Substitutions in a minibinder against a Cellulomonas helix-turn-helix protein

The target was an HTH cro/C1-type domain-containing protein from Cellulomonas, or possibly one domain of it: MRVKDPSLLRERRVRRRLTQRELAFLVRRSQATVWQLESGRLRTVSPQLARAIADRLDTPCSDLFEPRPAHDGPDDPTTPDTPAGGPA

The starting binder had 77 residues: SNRYLRELIRDLRALGYPEDEVRSLYRMLADYFGPGASPEIVARAAYAMARFFLDNDPSTEEAERKLRELKRRLVLR

The site centered on target Trp35, in a helix that also carried Gln31, Ala32 and Gln36. Binder Met28, Met49, Phe53, Ala63, Glu64 and Leu67 gathered around this tryptophan. The surroundings were polar, and target Arg21, Arg29 and Arg41 paired with binder Asp57, Asp20 and Glu64, respectively.

All structures and effects on binding were computed, not measured. Each step modified the best design so far, called the template.

The first step was D57G+T60S. Binder Asp57, in a loop, formed a salt bridge with target Arg21 and a hydrogen bond with target Gln31, while binder Thr60, in helix 4, hydrogen-bonded to target Gln20. The variant was predicted to bind worse. It could not be placed reliably on the target, so its contacts were unknown. Glycine may have loosened the loop, but neither substitution was tested alone.

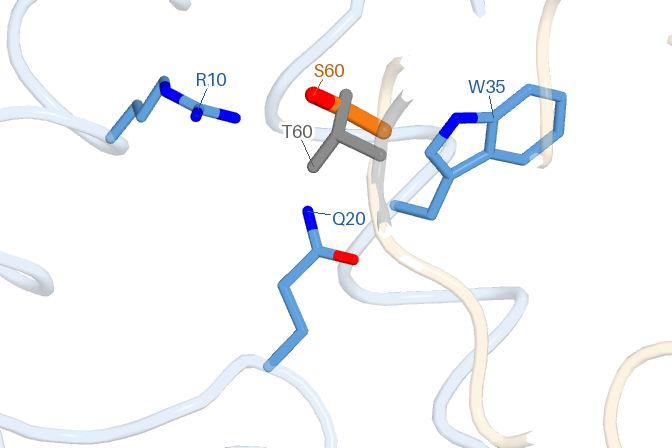
T60S overlaid on the template pose, with the old side chain gray, the new one orange, and target Arg10, Gln20 and Trp35 blue. In every panel, a dashed line is a polar contact in that particular model; the text counts only contacts that most of the models share.

M49F+T60S paired the same change beside target Gln20 with replacement of binder Met49, which lay against target Trp35 from helix 3. Introducing the pair lowered predicted binding, and no dependable arrangement emerged. A rigid ring may have fitted poorly in place of flexible methionine, although the serine shared with the first step was also suspect.

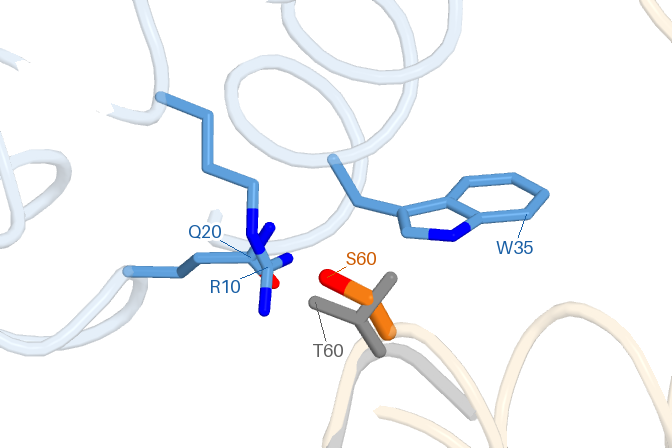
T60S overlaid on the template pose near target Arg10, Gln20 and Trp35.

L25I+E61R altered binder Leu25, which grazed target Gln36 from helix 2, and binder Glu61, which had no steady partner from helix 4. With both in place, the binder was predicted to underperform the template. Its position became uncertain, and the sparse original contacts did not explain why. An added positive charge may have been unwelcome near an arginine-rich site.

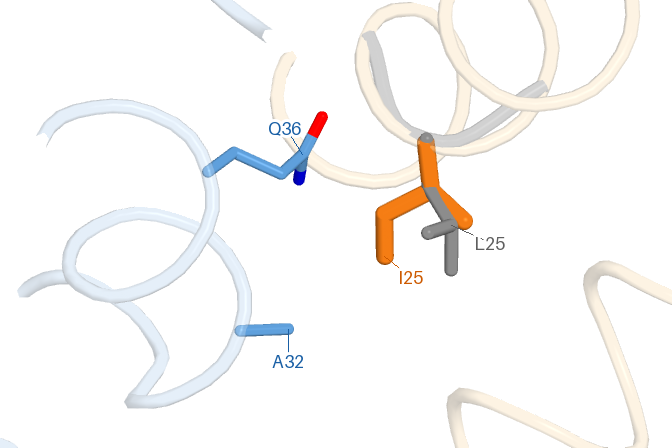
L25I superimposed on the template pose beside target Ala32 and Gln36.

D57A+E64D changed the binder's partner for target Arg21 and shortened binder Glu64, which reached from helix 4 across target Trp35 to pair with target Arg41. The modelled interaction lost strength against the template and had no well-defined geometry. Aspartate keeps the charge of glutamate but is one methylene shorter, so it may have been unable to make both contacts.

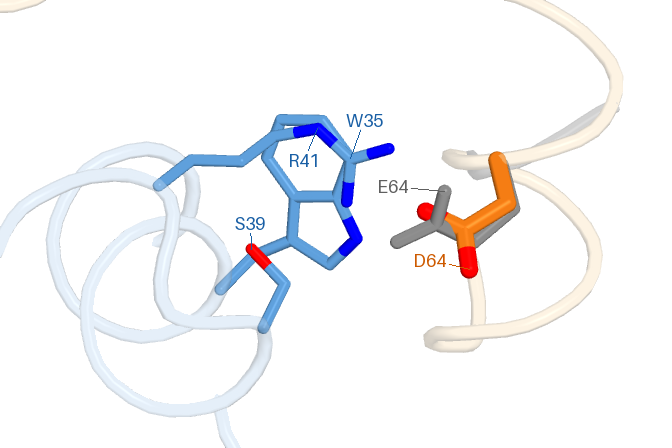
E64D overlaid on the template pose near target Trp35, Ser39 and Arg41.

T60D+K66F replaced binder Thr60, the partner of target Gln20, and binder Lys66, a helix 4 residue without a lasting contact. The complex was predicted to hold about as well as before, and the template was retained. Binder Asp60 kept the hydrogen bond and added a salt bridge to target Arg10, but it also approached the negative charge of target Glu38. Attraction and repulsion may have cancelled. Binder Phe66 found no steady partner.

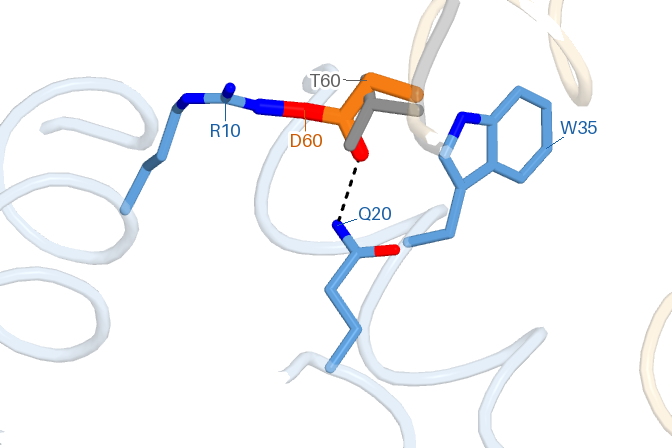
T60D with target Arg10, Gln20 and Trp35.

F53V+E64P involved binder Phe53, which rested on target Gln31, Ala32 and Trp35 from helix 3, and the glutamate spanning target Trp35 and Arg41. The computed effect on binding was detrimental, with no trustworthy placement. Valine covers less surface than phenylalanine, and proline both removes the charge and tends to disrupt a helix, so either could have been responsible.

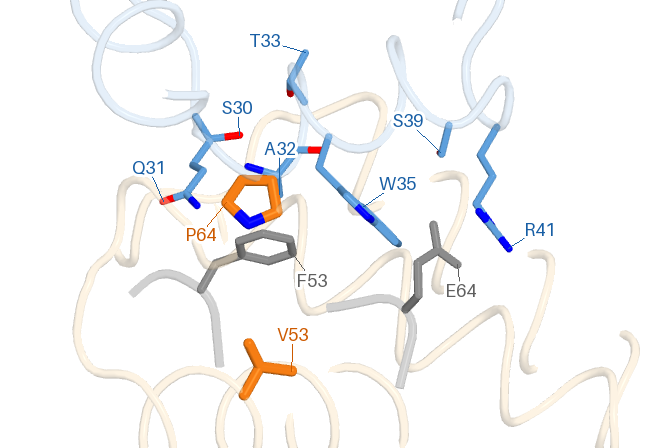
F53V+E64P superimposed on the template pose near target Gln31, Ala32, Trp35 and Arg41.

M28T+D57G changed binder Met28, which touched target Trp35, Gln36 and Arg41 from helix 2, along with the aspartate facing target Arg21 and Gln31. The variant was expected to bind worse, and its contacts could not be assigned. Loop flexibility from glycine was again a possible cause, but this step could not separate it from the effect of threonine.

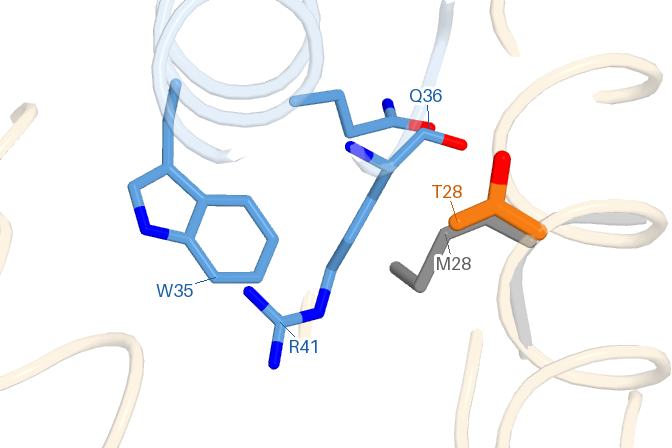
M28T overlaid on the template pose beside target Trp35, Gln36 and Arg41.

Y17K+F53A replaced two binder rings: Tyr17, in a loop against target Ser30, and Phe53, on the helix bearing target Trp35. Introducing them lowered predicted binding and left the binder without a reliable position. Both small replacements for binder Phe53 had now accompanied losses, suggesting that its broad face mattered.

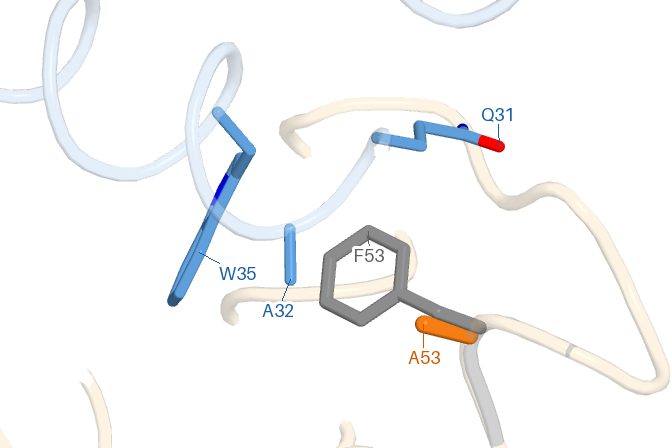
F53A overlaid on the template pose near target Gln31, Ala32 and Trp35.

P18Y+M49L altered binder Pro18, a loop residue with no regular contact, and the methionine in helix 3 against target Trp35. With these in place, the binder was predicted to outperform the template by a wide margin, and it became the new template. Binder Tyr18 reached Thr82 in the target's C-terminal tail, while binder Leu49 only brushed the tryptophan. Binder Glu21 gained a hydrogen bond to target Thr33, whereas binder Met28 and Leu67 lost their packing on target Gln36 and Arg41, respectively. Tyrosine may have extended the interface, or leucine may have let the helices settle differently; the credit belonged to the pair.

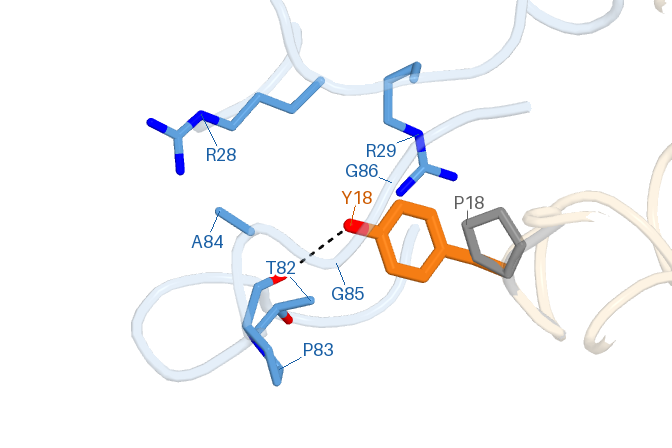
P18Y, with the earlier binder overlaid on the new pose, near target Arg28, Arg29 and Thr82 through Gly86.

D20L+L25V modified helix 2 of this template. Binder Asp20 formed a salt bridge with target Arg29, touched target Pro77 and lay near the like-charged target Asp76, while binder Leu25 skimmed target Gln36. The modelled interaction lost a great deal of strength. Binder Leu20 lay against target Thr79 and Pro80, and binder Val25 lightly touched target Ala32 and Gln36. Binder Ser24 gained a hydrogen bond to target Gln36, but binder Glu21 lost its own salt bridge to target Arg29. Depriving that arginine of both ion pairs probably outweighed the new contacts.

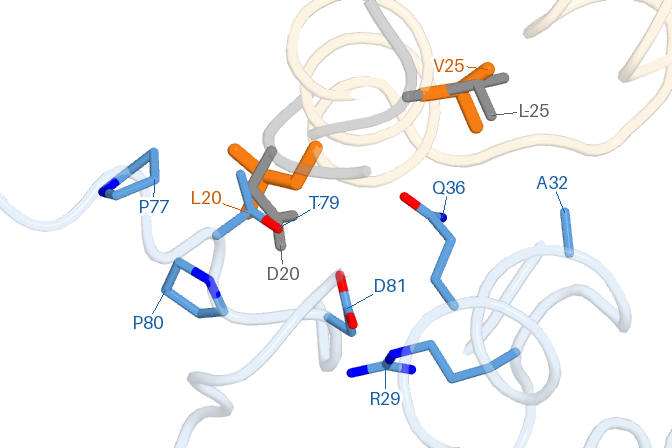
D20L+L25V with target Arg29, Ala32, Gln36, Thr79 and Pro80.

M28T+D57A replaced binder Met28, now against target Trp35 and Arg41, and binder Asp57, still bonded to target Arg21 and Gln31. Owing to these substitutions, the predicted complex strengthened, and the variant became the template. Binder Thr28 hydrogen-bonded to target Gln36 and packed against target Gln36 and Arg41, while binder Ala57 stayed in contact with target Arg21. Binder Ser24 now met target Leu42, and binder Glu64 gained a hydrogen bond to target Trp35.

A small hydroxyl-bearing side chain plausibly suited the polar neighbors of position 28, and the salt bridge at position 57 was evidently dispensable here. Each substitution had earlier appeared in a losing pair, so either its companion or the older template had probably made the difference.

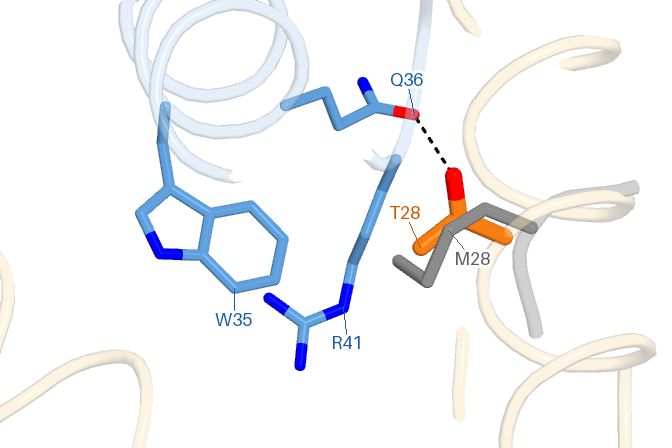
M28T with target Trp35, Gln36 and Arg41.

Y17F+Y18D changed the binder's adjacent loop tyrosines. In this template, binder Tyr17 touched target Ser30 and Ala88, and binder Tyr18 lay on target Arg29, Gly85 and Gly86, hydrogen-bonding to the backbone of the last. The predicted effect was detrimental. Binder Phe17 retained only target Ser30, binder Asp18 scarcely reached target Arg28 and Arg29, and binder Thr60 lost a hydrogen bond to target Arg10. A negative charge near the arginines apparently could not replace the tyrosines' hold on the tail.

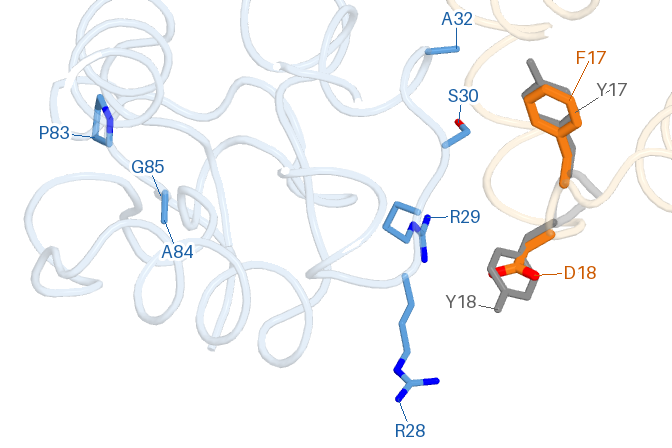
Y17F+Y18D with target Arg28, Arg29, Ser30 and Gly85.

Y17S+L25K replaced the tyrosine against target Ser30 and Ala88 and the leucine at the edge of target Gln36. The variant was predicted to bind far worse and could not be positioned with confidence. Loss of the ring's packing was one plausible cause, and a new positive charge facing a basic site was another.

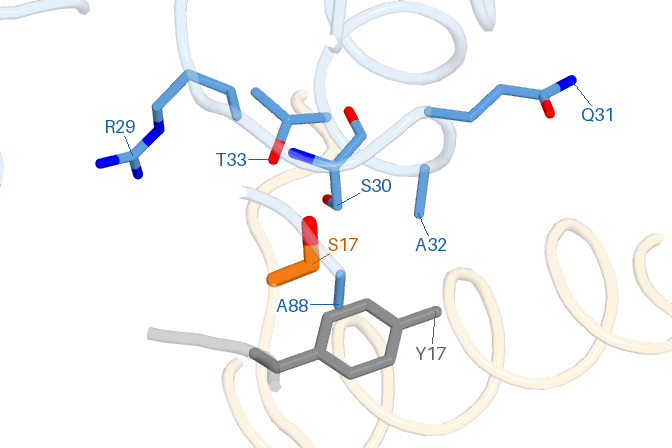
Y17S superimposed on the template pose near target Arg29, Ser30 and Ala88.

L54V+A57Q altered binder Leu54, which grazed target Ala88 from helix 3, and the alanine against target Arg21. Introducing them left predicted binding about the same, and the template was kept. Binder Val54 had no steady contact, while binder Gln57 still leaned on the arginine, suggesting tolerance for different neutral side chains there. The bond from binder Thr60 to target Arg10 disappeared again, so it was probably not essential.

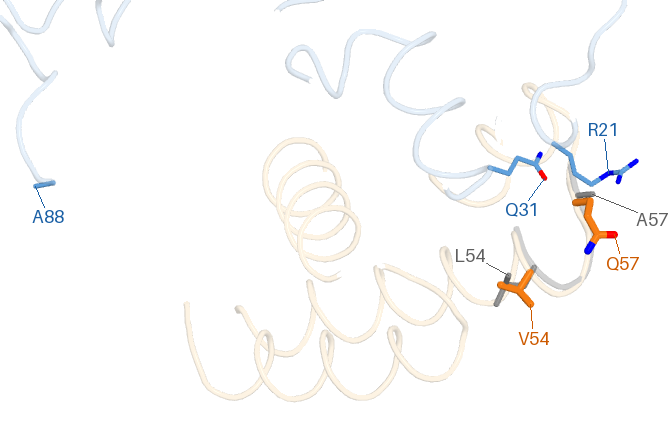
L54V+A57Q with target Arg21, Gln31 and Ala88.

F53R+L67Q changed binder Phe53 and Leu67, which met target Trp35 from helices 3 and 4. With these in place, the binder fell far below the template in the prediction, and no reliable complex was obtained. Two polar side chains probably made a poor substitute for the nonpolar cover around the indole ring.

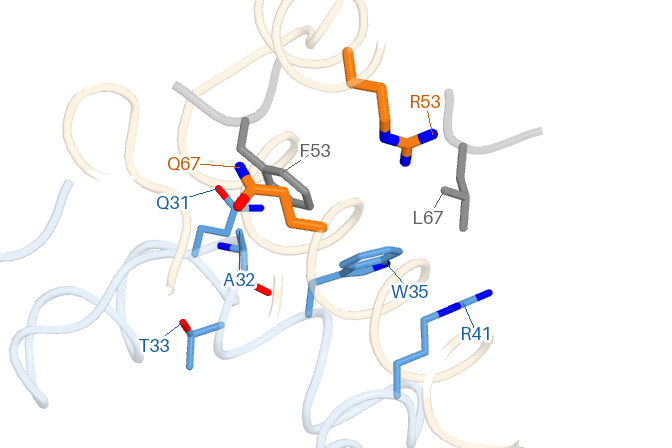
F53R+L67Q overlaid on the template pose near target Gln31, Ala32, Trp35 and Arg41.

Y32H+E64A replaced binder Tyr32, in slight contact with target Arg41 from helix 2, and binder Glu64, which paired with that arginine and both packed against and hydrogen-bonded to target Trp35. The modelled complex weakened greatly, and its geometry was uncertain. Alanine can make neither polar bond, so it was the likelier cause, although histidine could have contributed.

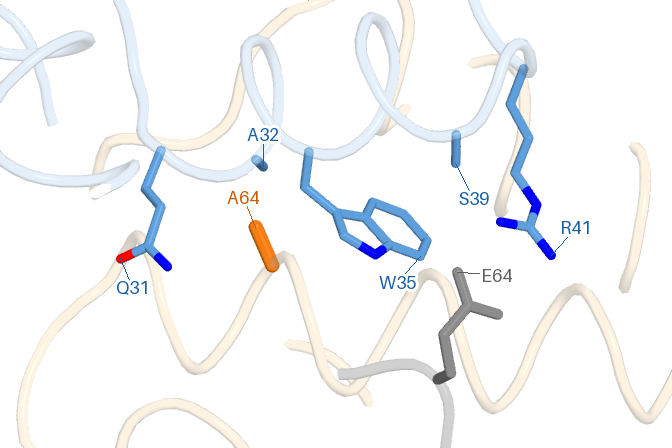
E64A superimposed on the template pose near target Trp35, Ser39 and Arg41.

S24M+P58S altered binder Ser24, in helix 2 against target Leu42, and binder Pro58, whose loop backbone hydrogen-bonded to target Gln31. The computed effect was strongly detrimental. Binder Met24 still met the leucine and binder Thr60 gained contact with target Trp35, but binder Ser58 only brushed target Gln31. Proline may have held the loop in the shape needed for the backbone bond, though the bulk of methionine could not be excluded as a cause.

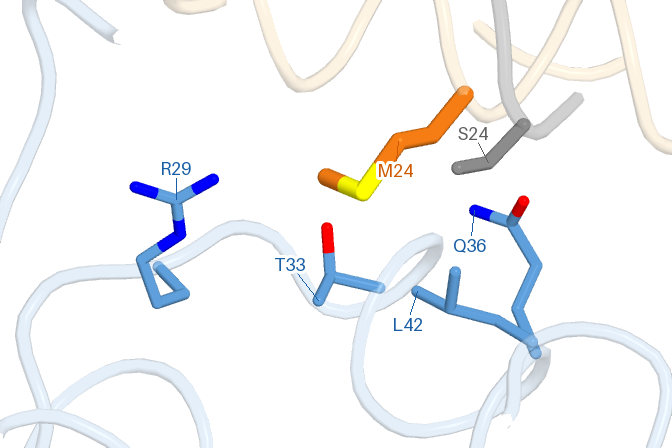
S24M with target Arg29, Thr33, Gln36 and Leu42.

The best design carried P18Y+M28T+M49L+D57A. It had a confidently modelled interface and was predicted to bind far better than the starting binder. Its sequence was: SNRYLRELIRDLRALGYYEDEVRSLYRTLADYFGPGASPEIVARAAYALARFFLDNAPSTEEAERKLRELKRRLVLR

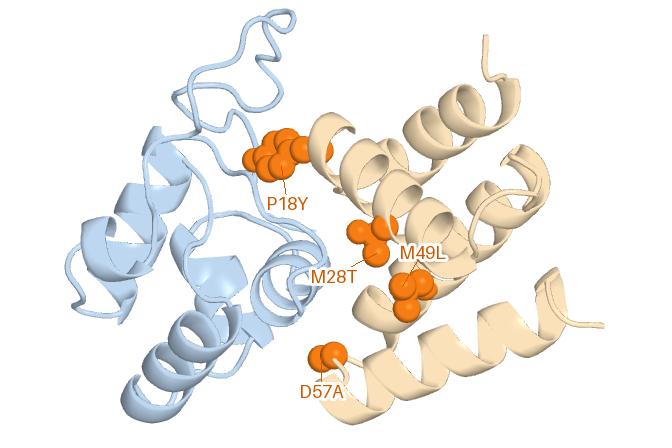
The final complex, with the target pale blue, the binder pale orange and the side chains changed by P18Y+M28T+M49L+D57A as orange spheres.

Because substitutions came in pairs, preferences at single positions remained inferences. The predictions favored a nonpolar surround for target Trp35, supplied by binder Leu49, Phe53, Ala63 and Leu67, with a glutamate at position 64 long enough to engage both target Trp35 and Arg41. They favored acids at binder positions 20 and 21 for target Arg29, and tyrosines at 17 and 18 against target Arg29, Ser30 and the tail. Binder Thr28, Thr60 and the Pro58 backbone provided hydrogen bonds to target Gln36, Gln20 and Gln31, respectively, while alanine or glutamine sufficed at position 57. On the binder, the predictions argued against small or charged replacements for the rings at 17, 18 and 53, loss of the acid at 20, shortening or removal of Glu64, glycine at 57 or serine at 58, and added positive charge near this arginine-rich site.